Interviewer: What chemical problem does this site on a bacterial selenoprotein pose?

Designer: It mixes hydrophobic and acidic side chains on helices with prolines and lysines in loops, so a nanobody must cover nonpolar surface while accommodating nearby charges. Every structure and outcome here is a computed prediction, not a measurement.

Interviewer: Both chains are numbered sequentially, without an antibody scheme.

The target is: MTATALRDPTAETAEVNRPRKPPPQSLDDKTVALLDIGKMRGDEFVDRMEQLFAARGIATKRYKKPTNTRTAPVEIIQDIVSDVDIVVIALSDCGSCTSCSTHDLNDLDQLGIPGVNVLTEEFRHAFEQQCSKIGFGGASVYTPHPMQNRTTEQLHEFADSVFEEIVAAITSTNE

The starting nanobody is: QVQLQESGGGLVQPGGSLRLSCAASGTPFGPNAVGWYRQAPGKERELVASIFIRYPPLYAESVEGRFTISRDNVKNTLYLQMNSLKPEDTAMYYCRDKPYYSWGQGTQVTVSS

What happens when the binder takes N32G and I53L?

Designer: It is predicted to bind worse. N32 in CDR1 rests against the target's Q110, L111 and G112, while I53 in CDR2 only grazes that patch. Glycine removes a side chain, but the candidate has no reliable placement, leaving the cause uncertain.

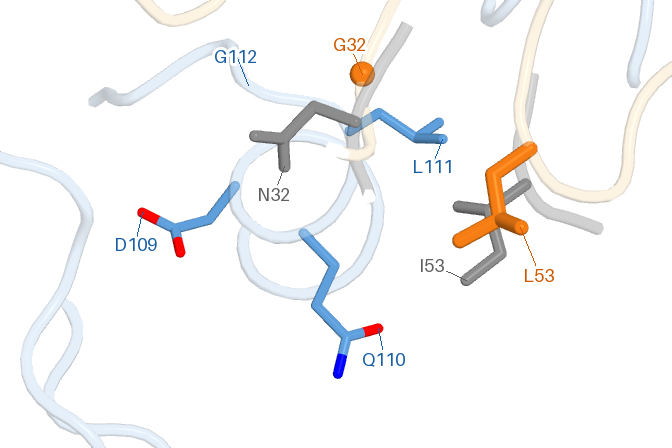
N32G and I53L near target Q110, L111 and G112, with old side chains gray, new ones orange and target residues blue. These views use one predicted model apiece and draw its polar contacts as dashes; a bond that most other predictions lack is treated as absent in the text.

Interviewer: What about A33M with I53S?

Designer: Predicted binding is much weaker, with no dependable pose. Binder A33 sits at the edge of target V81 and L111. Methionine might crowd that space, or serine might remove useful hydrophobic bulk.

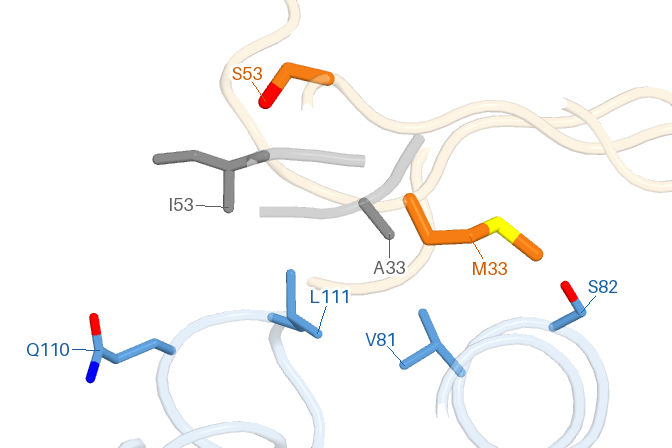
A33M and I53S with target V81, S82, Q110 and L111.

Interviewer: And Y55D with K98T?

Designer: The predicted effect is strongly negative, and the placement unresolved. Y55 in CDR2 covers target V74, I77 and L111 and hydrogen-bonds to D107. K98 in CDR3 reaches the backbone of target V81 and V84. Aspartate would bring negative charge near D107, and threonine probably lacks lysine's reach.

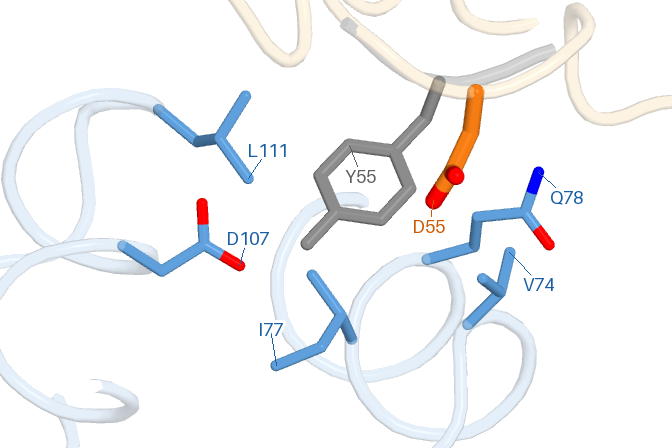
Y55D overlaid on the earlier pose, with target V74, I77, D107 and L111.

Interviewer: How do Y55N and Y101K fare?

Designer: This candidate is predicted to bind far worse and lacks a convincing pose. Y101 in CDR3 lies against target P24, K30 and D85, hydrogen-bonding to K21 and the P22 backbone. Both substitutions remove aromatic rings, so lost packing is plausible at either position.

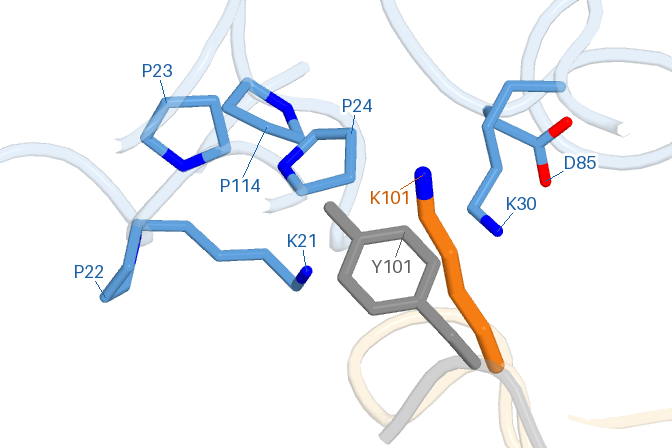
Y101K overlaid on the earlier pose, with target K21, P24, K30 and D85.

Interviewer: Suppose we combine R54A and K98N.

Designer: Predicted binding is much weaker, and the complex uncertain. R54 in CDR2 forms a salt bridge with target D107 and a hydrogen bond with Q110. Alanine can make neither, while asparagine may fall short of K98's backbone partners.

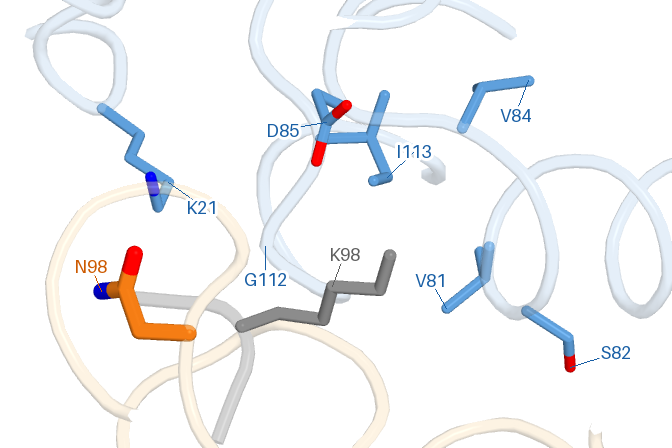
K98N overlaid on the earlier pose, with target V81, S82 and V84.

Interviewer: What do G30S and N32A do in CDR1?

Designer: The predicted effect is positive, making this the baseline. Binder position 30 has no consistent target contact either way. A32 keeps only L111 from asparagine's contacts, and binder P99 now meets target G112. A methyl group may suit leucine better than an amide does, though serine could also contribute.

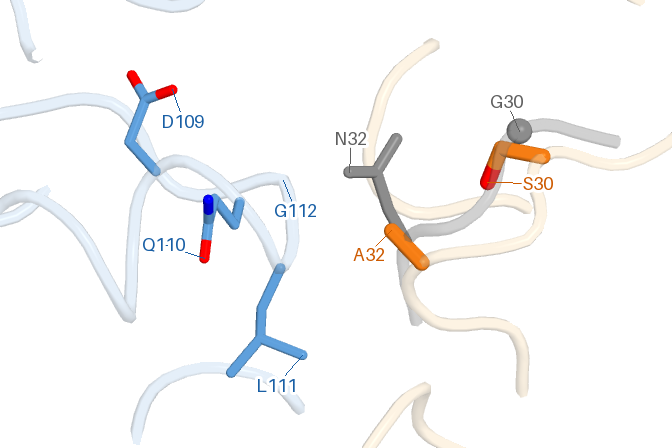
N32A and G30S with target Q110, L111 and G112.

Interviewer: From that baseline, what about S50N and K98W?

Designer: The candidate is predicted to bind much worse, without a trustworthy pose. S50 in CDR2 hydrogen-bonds to target S82, where asparagine needs more room. Tryptophan replaces K98's flexible chain and backbone-binding amine with a rigid ring that may not fit beside target V81 and I113.

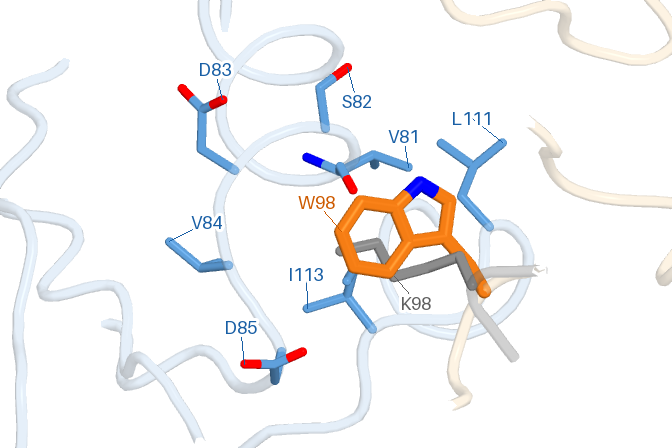
K98W overlaid on the earlier pose, with target V81, V84 and I113.

Interviewer: And S50N paired with Y55R?

Designer: Predicted binding is again far weaker, with no settled placement. Arginine could in principle pair with target D107, but would probably cover the hydrophobic patch less well than tyrosine. S50N remains a suspect too.

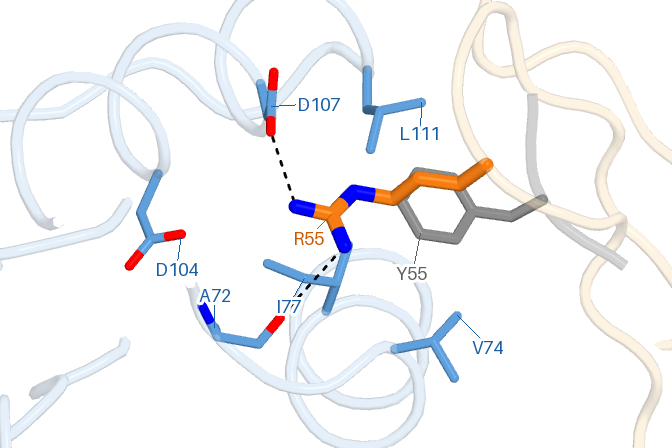
Y55R with target V74, I77, D107 and L111.

Interviewer: What follows from P57T and L58K in CDR2?

Designer: This candidate is predicted to bind better and becomes the baseline. K58 preserves leucine's contact with target Q78 and adds a salt bridge to D79. T57 loses proline's faint touch on Q78, and binder S50 loses its bond to S82. The new charge pair is a plausible explanation, though it isn't isolated.

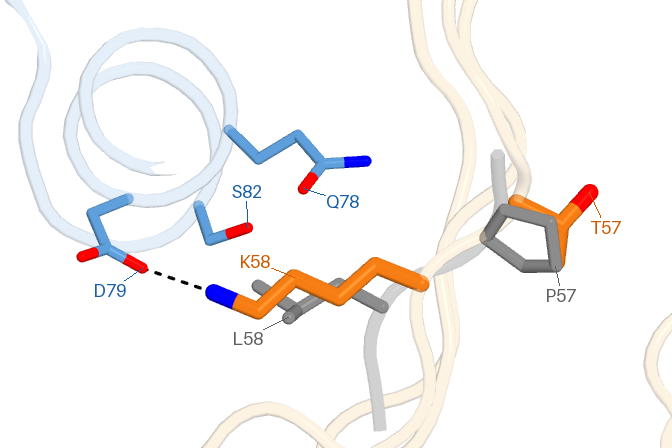
L58K and P57T with target Q78, D79 and S82.

Interviewer: How about A32G with Y101F?

Designer: Predicted binding is essentially unchanged, so the baseline stays. G32 only skims target Q110 and L111. F101 gives up tyrosine's hydrogen bond to K21 but lies against P23, P24, K30 and D85, while binder P99 loses its backbone bond to K21. The hydroxyl seems dispensable, unless the substitutions offset each other.

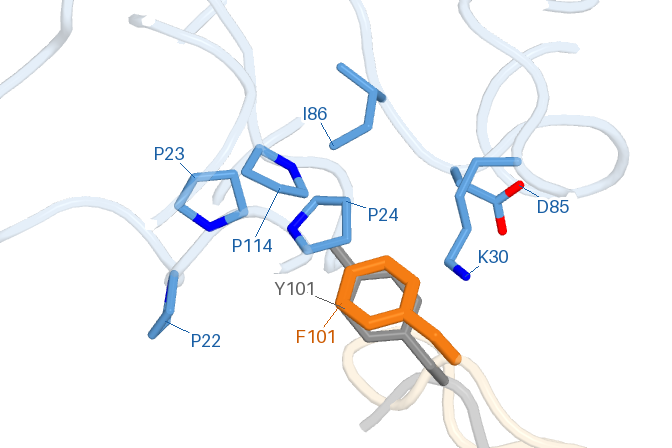
Y101F with target P23, P24, K30 and D85.

Interviewer: What if the tyrosines change through Y55E and Y101R?

Designer: The predicted effect is strongly negative, and no reliable complex emerges. Glutamate would face acidic D107 on the target, and arginine would approach K21 and K30. Repulsion, lost ring packing or both could be responsible.

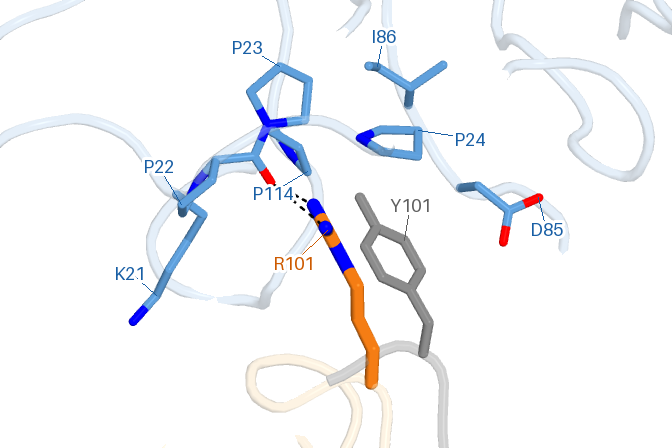
Y101R with target K21, P23, P24 and D85.

Interviewer: And A32V with Y55F?

Designer: Predicted binding is weaker. V32 still touches target L111, and F55 still covers V74, I77 and L111, but the hydroxyl's bond to D107 disappears. Binder R54 also loses its salt bridge there, although K98 gains one with D85. This suggests that engaging D107 matters, but valine's bulk could share the blame.

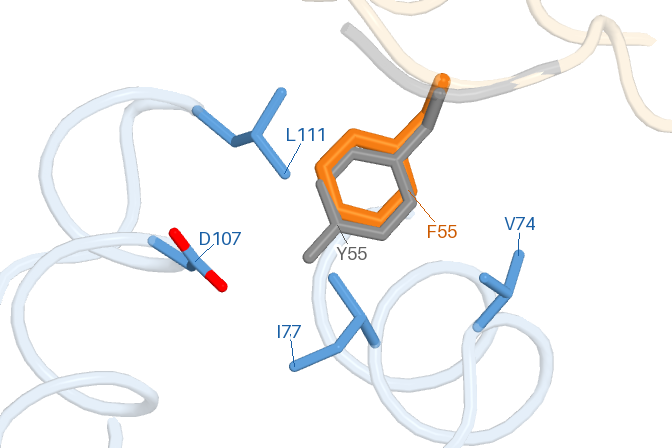
Y55F with target V74, I77, D107 and L111.

Interviewer: What comes of I53L with P99G?

Designer: Predicted binding is stronger, and both substitutions join the baseline. L53 grazes target Q110 and L111 as isoleucine does. G99 gives up proline's backbone bond to K21 and most of its contact with G112. However, backbone hydrogen bonds appear from binder A33 to L111 and from K98 to K21. K98 leaves I113, and Y101 switches its hydrogen bond from K21 to the P22 backbone. Glycine may let CDR3 resettle, though leucine's share is unknown.

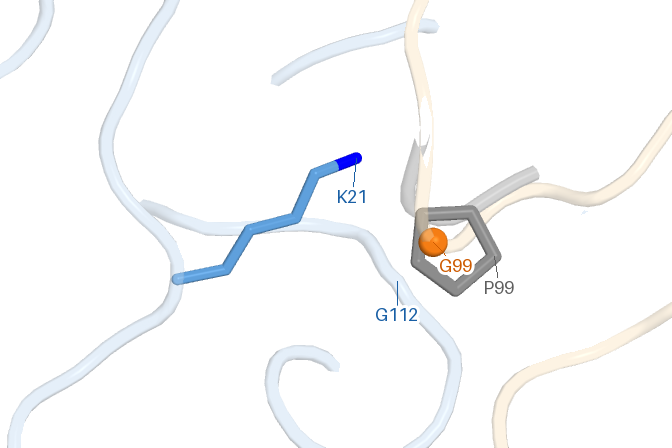
P99G with target K21 and G112.

Interviewer: What about Y55E with R96L?

Designer: The candidate is predicted to bind far worse, and its pose is uncertain. R96 in CDR3 forms a salt bridge with target D85, which leucine cannot do. Glutamate again replaces Y55's ring, so the cost of losing R96 can't be separated out.

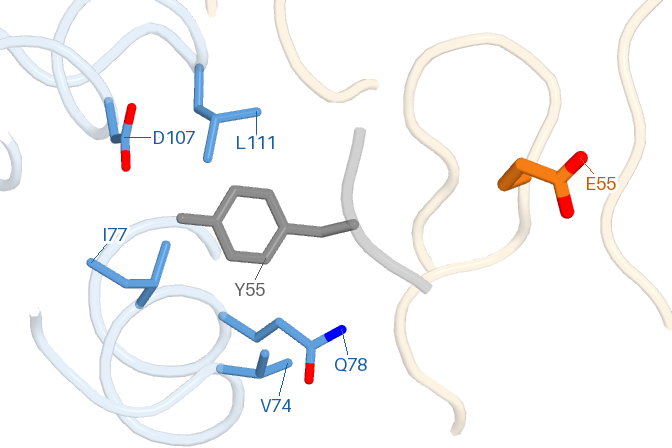
Y55E overlaid on the earlier pose, with target V74, I77, D107 and L111.

Interviewer: And R54L with P56G?

Designer: The predicted effect is negative. L54 loses arginine's hydrogen bond to target Q110 and finds no lasting partner. Binder Y55 takes over P56's backbone bond to Q78, while F52 loses contact with L111. Glycine may loosen CDR2, compounding the lost polar contact.

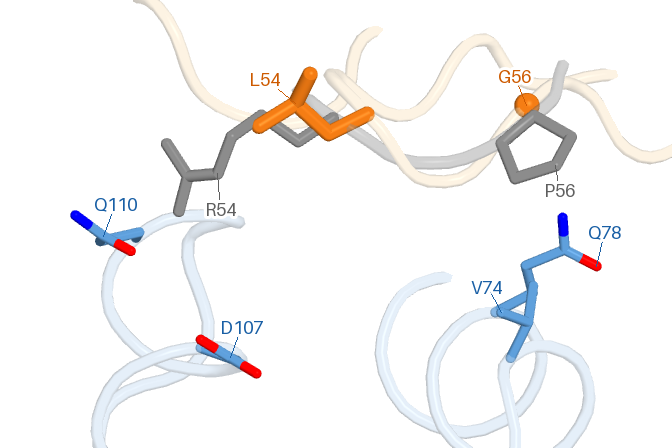
P56G and R54L with target Q78, D107 and Q110.

Interviewer: Which design comes out best overall?

Designer: The baseline carrying G30S, N32A, I53L, P57T, L58K and P99G. It has a confidently modelled interface and is predicted to bind far better than the start.

Its sequence is: QVQLQESGGGLVQPGGSLRLSCAASGTPFSPAAVGWYRQAPGKERELVASIFLRYPTKYAESVEGRFTISRDNVKNTLYLQMNSLKPEDTAMYYCRDKGYYSWGQGTQVTVSS

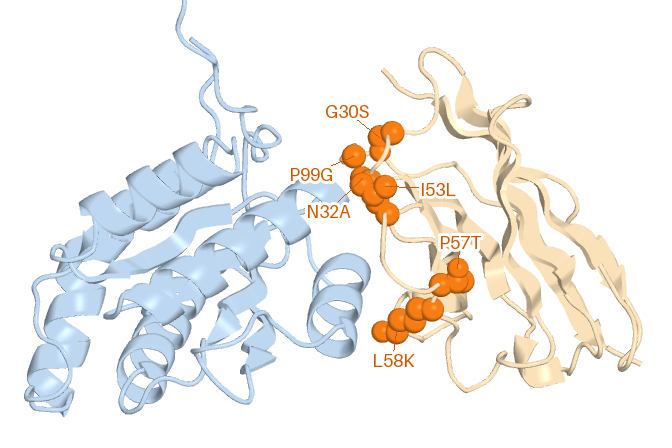
The final complex, with the target pale blue, the binder pale orange and side chains differing from the start as orange spheres.

Interviewer: So what does this target want from a binder?

Designer: The predictions favor aromatic cover with polar anchors. Binder F52 and Y55 cover the helical hydrophobic patch, with Y55's hydroxyl reaching target D107, and position 101 suits a ring against the proline-rich loop. Long basic side chains supply anchors: K58 to target D79, R96 to D85, R54 to Q110, and K98 to the V81 and V84 backbone. Framework Y37 and L47 meet target S82, and P56 bonds to Q78. Small residues at binder positions 32 and 33 and glycine at 99 accompany the best predicted fit.

The predictions argue against replacing Y55 or Y101 with charged residues, removing Y55's ring, or giving up K98 or R54. Because the substitutions come in pairs, each single-position preference remains an inference.